# Nanobody mutations against a four helix bundle protein

The target is a four helix bundle protein from Bacteroidota, possibly one domain of a larger chain. Its site is a mostly helical surface, with a hydrophobic patch bordered by acidic and polar residues.

Target sequence: MAFSNFKKWAAYAKSFKLATDIFRLSISFPKEEKYSLTDQVRRSSRSVCANLAEAFWKRRYPKHFVSKLTDCAGENAETQVWLDFALQSGYITEESHNALTRQAEEVGRLLTWMMNNPQQFELRK

Starting nanobody: EVQLVESGGGLVQPGGSLTLSCAASGSTSVIFFMAWYRQAPGKKRELVAGIFVGGRTFYMDSVKGRFTISRDNAKNSVYLQMNSLRAEDTAVYYCTAYERDPETTTLQDYWGQGTLVTVSS

Predicted structure:
Amino acid sequence: MAFSNFKKWAAYAKSFKLATDIFRLSISFPKEEKYSLTDQVRRSSRSVCANLAEAFWKRRYPKHFVSKLTDCAGENAETQVWLDFALQSGYITEESHNALTRQAEEVGRLLTWMMNNPQQFELRK
Amino acid sequence: EVQLVESGGGLVQPGGSLTLSCAASGSTSVIFFMAWYRQAPGKKRELVAGIFVGGRTFYMDSVKGRFTISRDNAKNSVYLQMNSLRAEDTAVYYCTAYERDPETTTLQDYWGQGTLVTVSS
């Protein structure tokens, strides 16, 4: 039985890229943020990916699948909050903030589509 | 449209306490995150504390143990209990709120007008 088809999902690919882009950018964040903003934005962006993997195993039950995707959407929204604070604190440029925000919004649109079309994922397409 | 009304600022002596309040009105969807920023004269604006709809909190290091953020989801209100106040806490404090669009998951942020906290002998 194949276990890893969630890696082919557009939402997974886009959220994974976003998380890795945030990691690379956050390397330059001040040391004072190591256990605060830096930790939080890395955690939330990575959690979108992990929760998508969990959603894969809930596909048999559409309501459970959608519920787990709601968790993904919450983590994705939290990531956007931390990116806003990174901009306000001067840790990232407006250009970087715009780029990362556009990526997060794309992830959000993909998650919304998945939540509205859970039957598409029961058929392993 | 969300409107934020802050209250509770004022003059207090070092070591004293204040409670800031912020009420959000006009919301048609979930207020995902509420927070307090502050800005002292000549300084950059900084996030003081925040609280998510699920109750998880965030604090800047310099206020941990002295400040407590809480929220009342039924009233869409957020509170900042400030204890053991110091001169460096003097600033205009701003309430912020993030409302999530349930269809797109896009966040819209809103800001209050600010309330002045002065810690002085």
């Amino acid at each position: 039985m194949a276990f890893s088809n969630f890696k082919k999902w557009a939402a997974y690919a886009k959220s994974f890229k976003l998380a890795t882009d945030i990691f690379r950018l956050s390397i330059s964040f001040p040391k004072e943020e190591k256990y605060s903003l830096t930790d939080q934005v890395r955690r939330s962006s990575r959690s979108v990916c992990a929760n998508l993997a969990e959603a894969f195993w809930k596909r048999r039950y559409p309501k459970h699948f959608v519920s787990k995707l709601t968790d993904c959407a919450g983590e994705n929204a939290e990531t956007q909050v931390w990116l806003d604070f990174a901009l306000q604190s001067g840790y990232i440029t407006e250009e970087s903030h715009n780029a990362l925000t556009r990526q997060a919004e794309e992830v959000g649109r993909l998650l919304t589509w998945m939540m509205n079309n859970p039957q598409q994922f029961e058929l392993r397409k | 449209e969300v409107q934020l009304v802050e209250s509770g600022g004022g003059l207090v002596q070092p070591g004293g306490s204040l409670t800031l309040s912020c009420a959000a009105s006009g919301s048609t969807s979930v207020i995902f995150f509420m927070a307090w920023y502050r800005q002292a004269p000549g300084k950059k604006r900084e996030l003081v504390a925040g609280i998510f709809v699920g109750g998880r909190t965030f604090y800047m290091d310099s206020v941990k143990g002295r400040f407590t953020i809480s929220r009342d989801n039924a009233k869409n209100s957020v509170y900042l209990q400030m204890n053991s106040l110091r001169a460096e806490d003097t600033a205009v404090y701003y309430c912020t709120a993030y409302e999530r669009d349930p269809e797109t998951t896009t966040l819209q942020d809103y800001w209050g007008q600010g309330t002045l906290v002065t810690v002085s002998s």

All structures and binding outcomes here are computed predictions, not laboratory measurements. Numbering runs sequentially along each chain, without an antibody scheme.

At the start, the binder's Phe32 and Phe33 (CDR1), Phe52 and Phe58 (CDR2), and framework Tyr37 and Leu47 cover the patch around target Val81, Trp82 and Phe85. Binder Arg56 pairs with target Glu78, while Tyr98 in CDR3 hydrogen-bonds to target Asp84. Each design mutates the parent, meaning the best nanobody so far.

## What does Phe32→Ile do?

It ranks about the same, so the parent stays. In CDR1, phenylalanine lies against target Gly74, Ala77, Glu78 and Val81, whereas isoleucine reaches only Ala77. The ring's wider coverage appears dispensable.

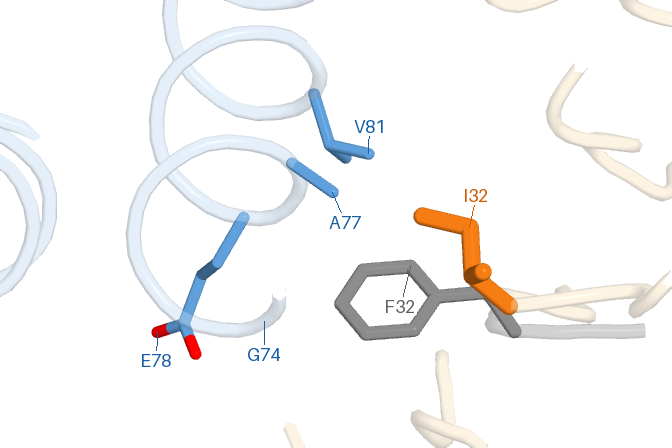
Phe32→Ile, with the old side chain gray, the new one orange, and target Gly74, Ala77, Glu78 and Val81 blue. Here and below, any dashes link polar atoms that lie close in one sampled model; the text follows the consensus of the predictions, so the two can differ.

## How does Arg56→Tyr/Phe58→Tyr/Pro102→Phe fare?

This design is a poorer predicted binder and is dropped. In the parent, Arg56 bonds with target Gln40 and Glu78, Phe58 rests on target Ser36 and Trp82, and Pro102 in CDR3 has no stable partner. The mutant cannot be placed reliably, so contacts do not explain the decline.

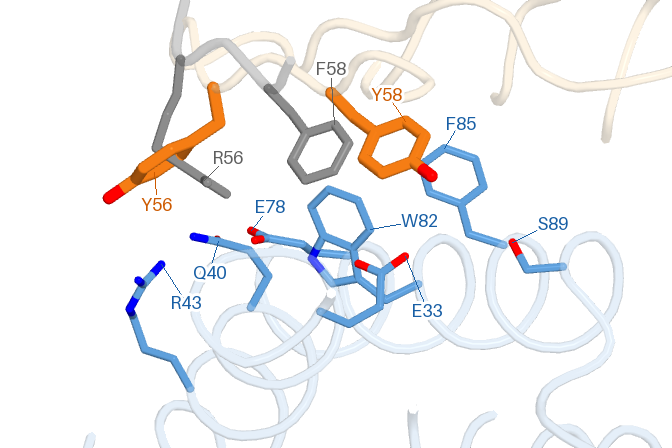
Arg56→Tyr/Phe58→Tyr near target Glu33, Gln40, Arg43, Glu78 and Trp82.

## What comes of Phe58→Tyr/Arg100→Leu/Pro102→Phe?

It ranks better and becomes the parent. Tyr58 keeps the old ring's contacts with target Ser36 and Trp82. In CDR3, Leu100 settles on target Ala77, which arginine only grazes, and Phe102 newly covers target Thr70 and Ala73. Binder Thr104 and Thr105 also gain hydrogen bonds to target Thr112. Nonpolar side chains plausibly suit these small helix residues, though no single mutation can be credited.

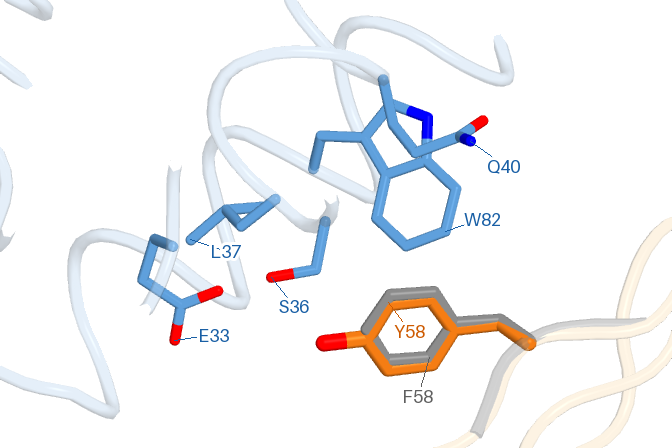
Phe58→Tyr beside target Glu33, Ser36, Leu37 and Trp82.

## What happens with Phe33→Val?

The mutation is predicted to boost binding and is kept. Valine holds on to target Val81 but gives up target Phe85, which binder Ala35 now meets. The smaller CDR1 side chain may let neighboring residues fit the patch more closely.

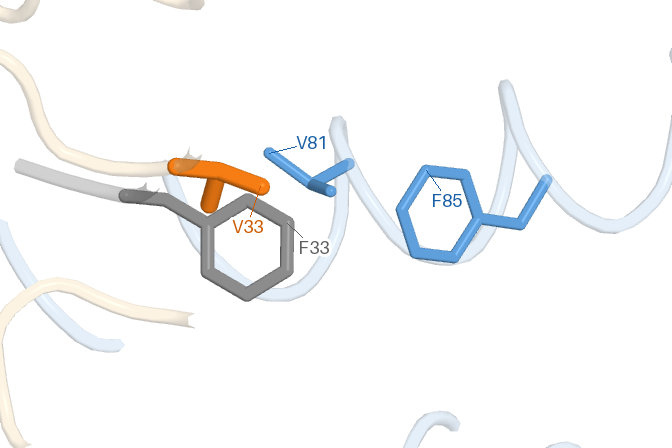
Phe33→Val with target Val81 and Phe85.

## Where does Phe32→Ser/Phe52→Tyr/Phe102→Leu rank?

It ranks far worse, and the parent stands. Three binder rings change: Phe32 on target Ala77, Glu78 and Val81, Phe52 on target Glu78 and Trp82, and Phe102 on target Thr70 and Ala73. Lost hydrophobic packing is a possible cause, but there is no trustworthy model of the new complex to check.

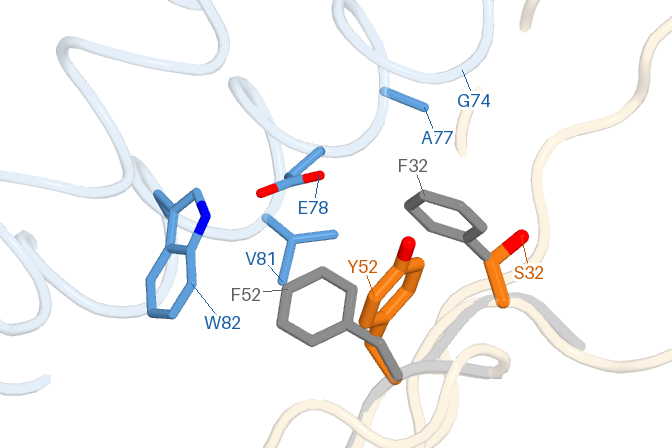
Phe32→Ser/Phe52→Tyr laid onto the parent's pose, near target Ala77, Glu78, Val81 and Trp82.

## What is the effect of Asp109→Lys?

The design is a better predicted binder and takes over as parent. Aspartate at this CDR3 position makes no lasting contact, while lysine forms a salt bridge with target Asp84. Reversing the charge likely complements the site's acidic edge.

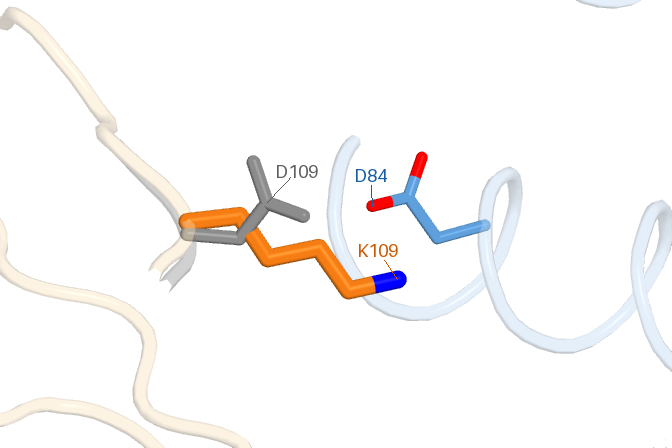
Asp109→Lys with target Asp84.

## How does Tyr58→His/Phe102→Thr/Leu107→Tyr compare?

It is a far poorer predicted binder and is discarded. His58 lacks the hydrogen bond that the parent's Tyr58 now makes to target Glu33. Thr102 leaves target Thr70 and Ala73, merely brushing Met115. Tyr107 keeps leucine's contact with target Gln80 and adds Val81 and a hydrogen bond to Asp84, apparently without offsetting the losses.

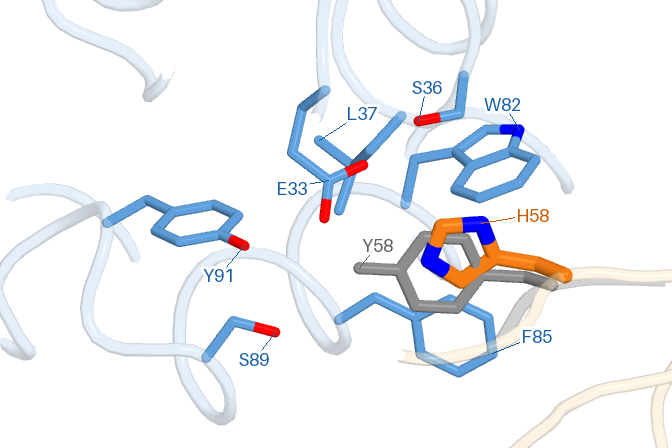
Tyr58→His among target Glu33, Leu37, Trp82 and Phe85.

## What does Phe32→Gln do?

Predicted binding is essentially unchanged, and the parent remains. Glutamine gives up the ring's packing on target Ala77, Glu78 and Val81 and only skims Gly74. Binder Phe52 gains contact with target Phe85, which may compensate.

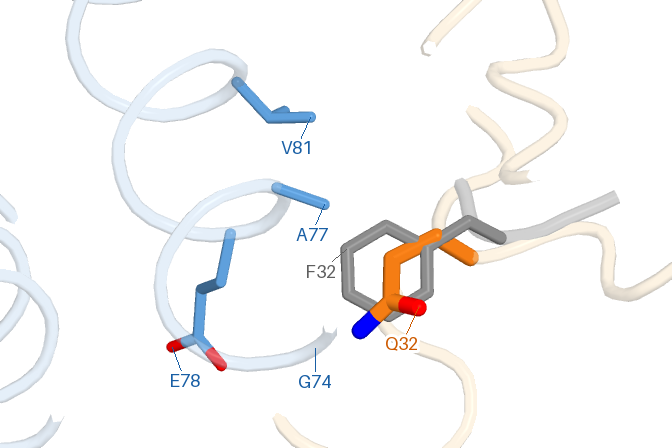
Phe32→Gln near target Gly74, Ala77, Glu78 and Val81.

## What follows from Val33→Phe/Thr105→Gly/Lys109→Leu?

The combination is predicted to diminish binding sharply and is not kept. Phe33, like valine, touches only target Val81. Gly105 loses threonine's hydrogen bonds to target Thr112 and the Gly108 backbone, and Leu109 cannot form the salt bridge with target Asp84. Both added bulk and lost polar bonds could contribute.

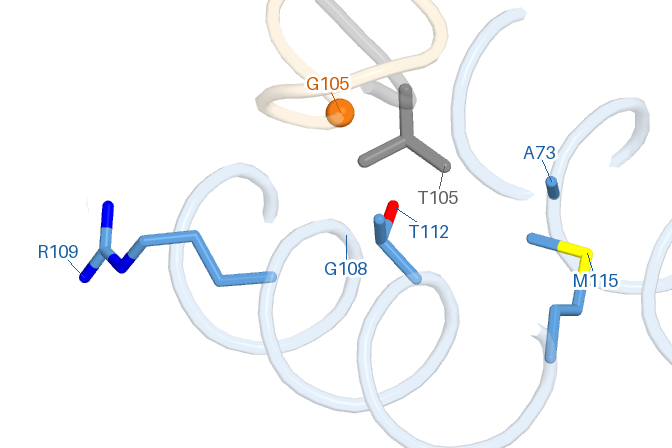
Thr105→Gly facing target Gly108, Arg109 and Thr112.

## How does Arg56→Tyr fare alone?

It ranks about level with the parent, which stays. Arginine has a salt bridge with target Glu78 and a hydrogen bond to Gln40, but sits near the target's positive Arg43. Tyrosine instead leans on target Gln40 and Trp82. New packing and less repulsion may balance the lost bonds.

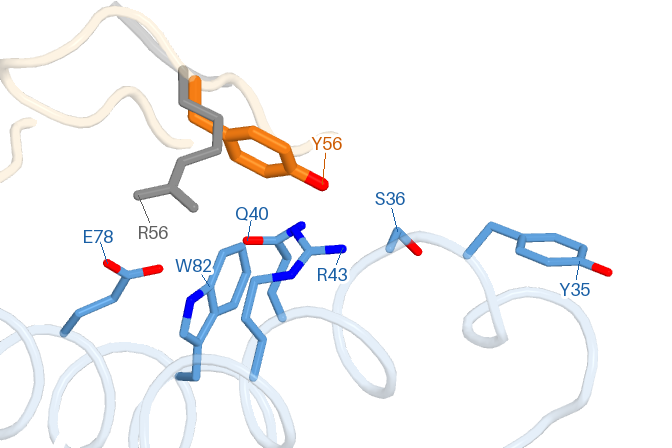
Arg56→Tyr among target Gln40, Arg43, Glu78 and Trp82.

## What about Val33→Phe/Leu100→Arg/Thr105→Gly?

This design ranks far worse and is set aside. Phe33 still meets target Val81, Arg100 trades packing on target Ala77 for a hydrogen bond to Thr112, and Gly105 loses threonine's hydrogen bonds. Binder Tyr58 also parts from target Glu33 and Leu37. Restoring Phe33 is a suspect, since valine ranks better in the direct comparison, but its share is not isolated here.

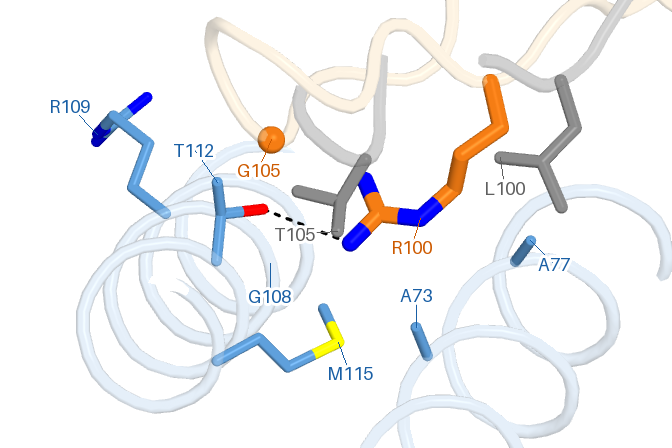
Leu100→Arg/Thr105→Gly near target Ala73, Ala77, Gly108 and Thr112.

## What happens with Gly50→Asp?

The result is a much poorer predicted binder, so glycine stays. This CDR2 glycine hardly reaches target Phe85, while aspartate presses against the ring. Binder Phe52 loses target Val81, and binder Arg56 loses its hydrogen bond to target Gln40. Burying a charge against a hydrophobic surface is probably costly, and the extra volume may displace neighbors.

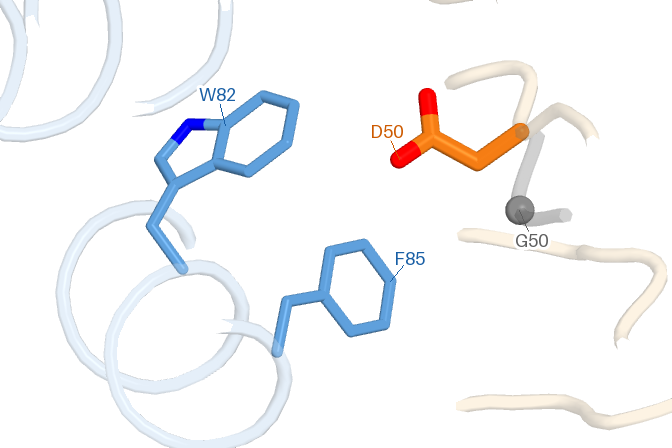
Gly50→Asp beside target Trp82 and Phe85.

## Where does Tyr58→Phe rank?

It ranks worse, and tyrosine is retained. Phenylalanine still contacts target Trp82 and Phe85, but loses the hydrogen bond to Glu33 and the packing on Glu33 and Leu37. Only a hydroxyl differs, suggesting that this group anchors the ring.

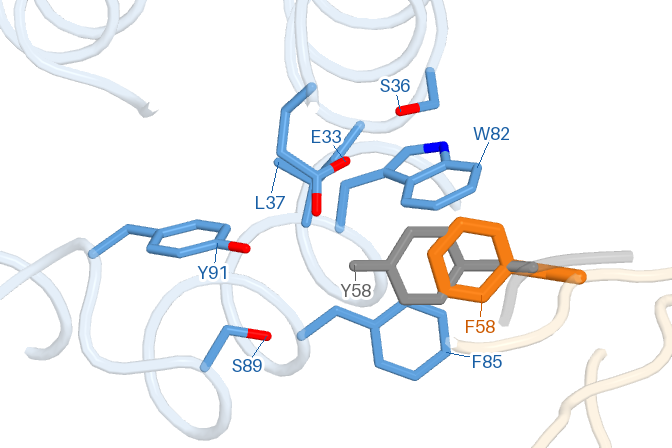
Tyr58→Phe with target Glu33, Leu37, Trp82 and Phe85.

## How does Tyr58→Ser compare?

Serine is predicted to diminish binding greatly and is rejected. Of tyrosine's target partners, only Trp82 remains. Serine has a hydroxyl too, but seems too short to reach target Glu33 or replace the ring's packing.

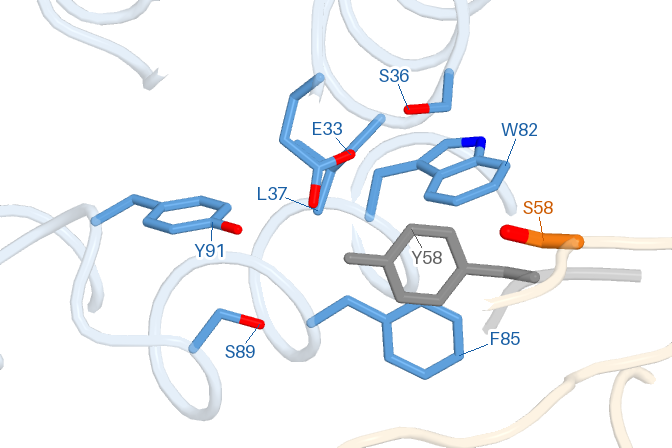
Tyr58→Ser near target Glu33, Leu37, Trp82 and Phe85.

## What comes of Phe32→Gln/Arg56→Tyr/Thr105→Gly?

This design is a better predicted binder and becomes the parent. Gln32 keeps only target Ala77, and Tyr56 exchanges arginine's polar bonds for packing on target Gln40 and Trp82. Gly105 loses target Gly108 but hydrogen-bonds to target Thr112 through backbone, while binder Thr104 loses its bond there.

Elsewhere, framework Arg45 gains a backbone hydrogen bond to target Gln88, and binder Phe52 and Tyr58 add target Phe85 and Ser36, respectively. The first two mutations are neutral alone and the third is never tried alone, so the gain may reflect a joint shift in fit.

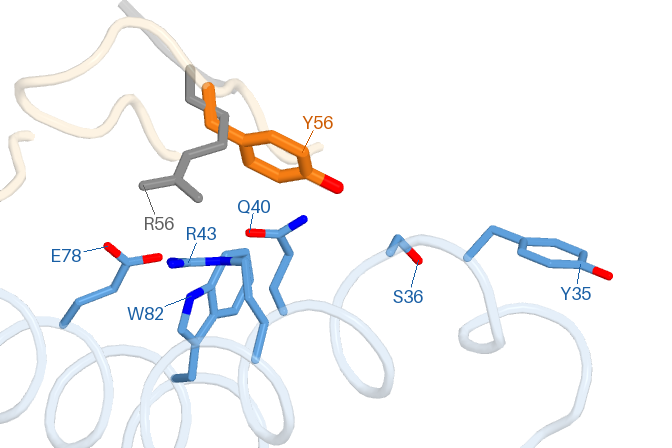
Arg56→Tyr beside target Ser36, Gln40, Arg43, Glu78 and Trp82.

## What is the effect of Glu103→Asp?

The ranking hardly moves, and the parent is kept. This CDR3 glutamate only grazes target Thr112 and Asn116, and aspartate grazes Thr112 alone. Shortening such a peripheral side chain while keeping its charge seems to matter little.

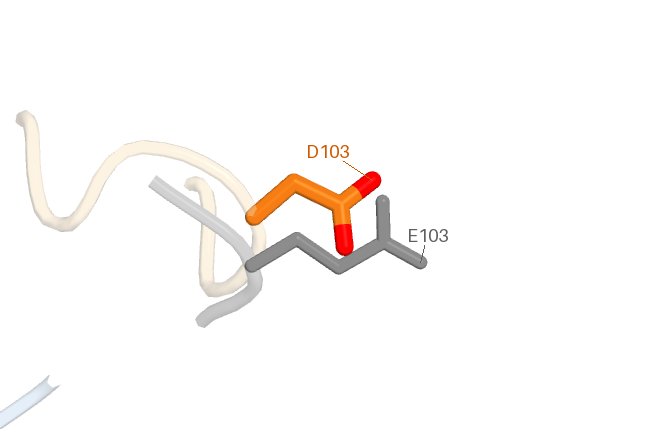
Glu103→Asp, with no target residue close enough to be drawn.

## Which design ranks best overall?

The best carries Phe32→Gln/Phe33→Val/Arg56→Tyr/Phe58→Tyr/Arg100→Leu/Pro102→Phe/Thr105→Gly/Asp109→Lys. It ranks far better than the start, and its interface is predicted with confidence.

Final nanobody: EVQLVESGGGLVQPGGSLTLSCAASGSTSVIQVMAWYRQAPGKKRELVAGIFVGGYTYYMDSVKGRFTISRDNAKNSVYLQMNSLRAEDTAVYYCTAYELDFETGTLQKYWGQGTLVTVSS

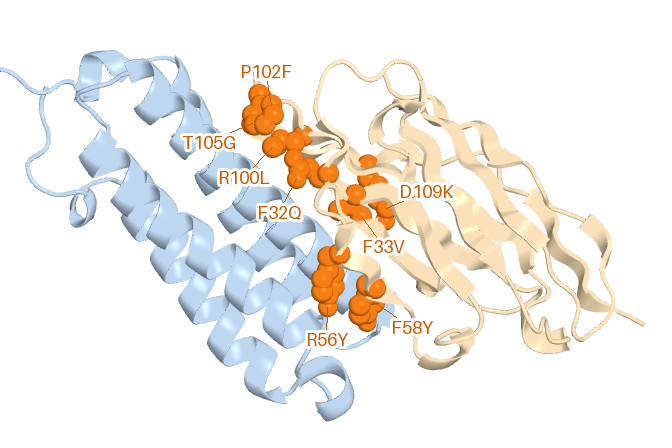
The whole final complex, with the target pale blue, the binder pale orange, and side chains that differ from the start as orange spheres.

## What does this target want from a binder?

The predictions favor hydrophobic cover for target Val81, Trp82 and Phe85, supplied by binder Leu47, Phe52, Tyr58, Tyr98 and a compact Val33. Binder position 58 does best with tyrosine, whose ring packs while its hydroxyl reaches target Glu33.

In CDR3, they favor nonpolar Leu100 and Phe102 over target Thr70, Ala73 and Ala77, although neither is tested alone. Binder Lys109 near target Asp84 also helps, though that salt bridge is not among the final design's contacts. Binder positions 32, 56 and 103 tolerate the single substitutions tried, while Gly105 appears in both better and worse combinations.

The changes to avoid in the binder are aspartate at position 50, a bulky ring at 33, and loss of either the ring or the hydroxyl at 58.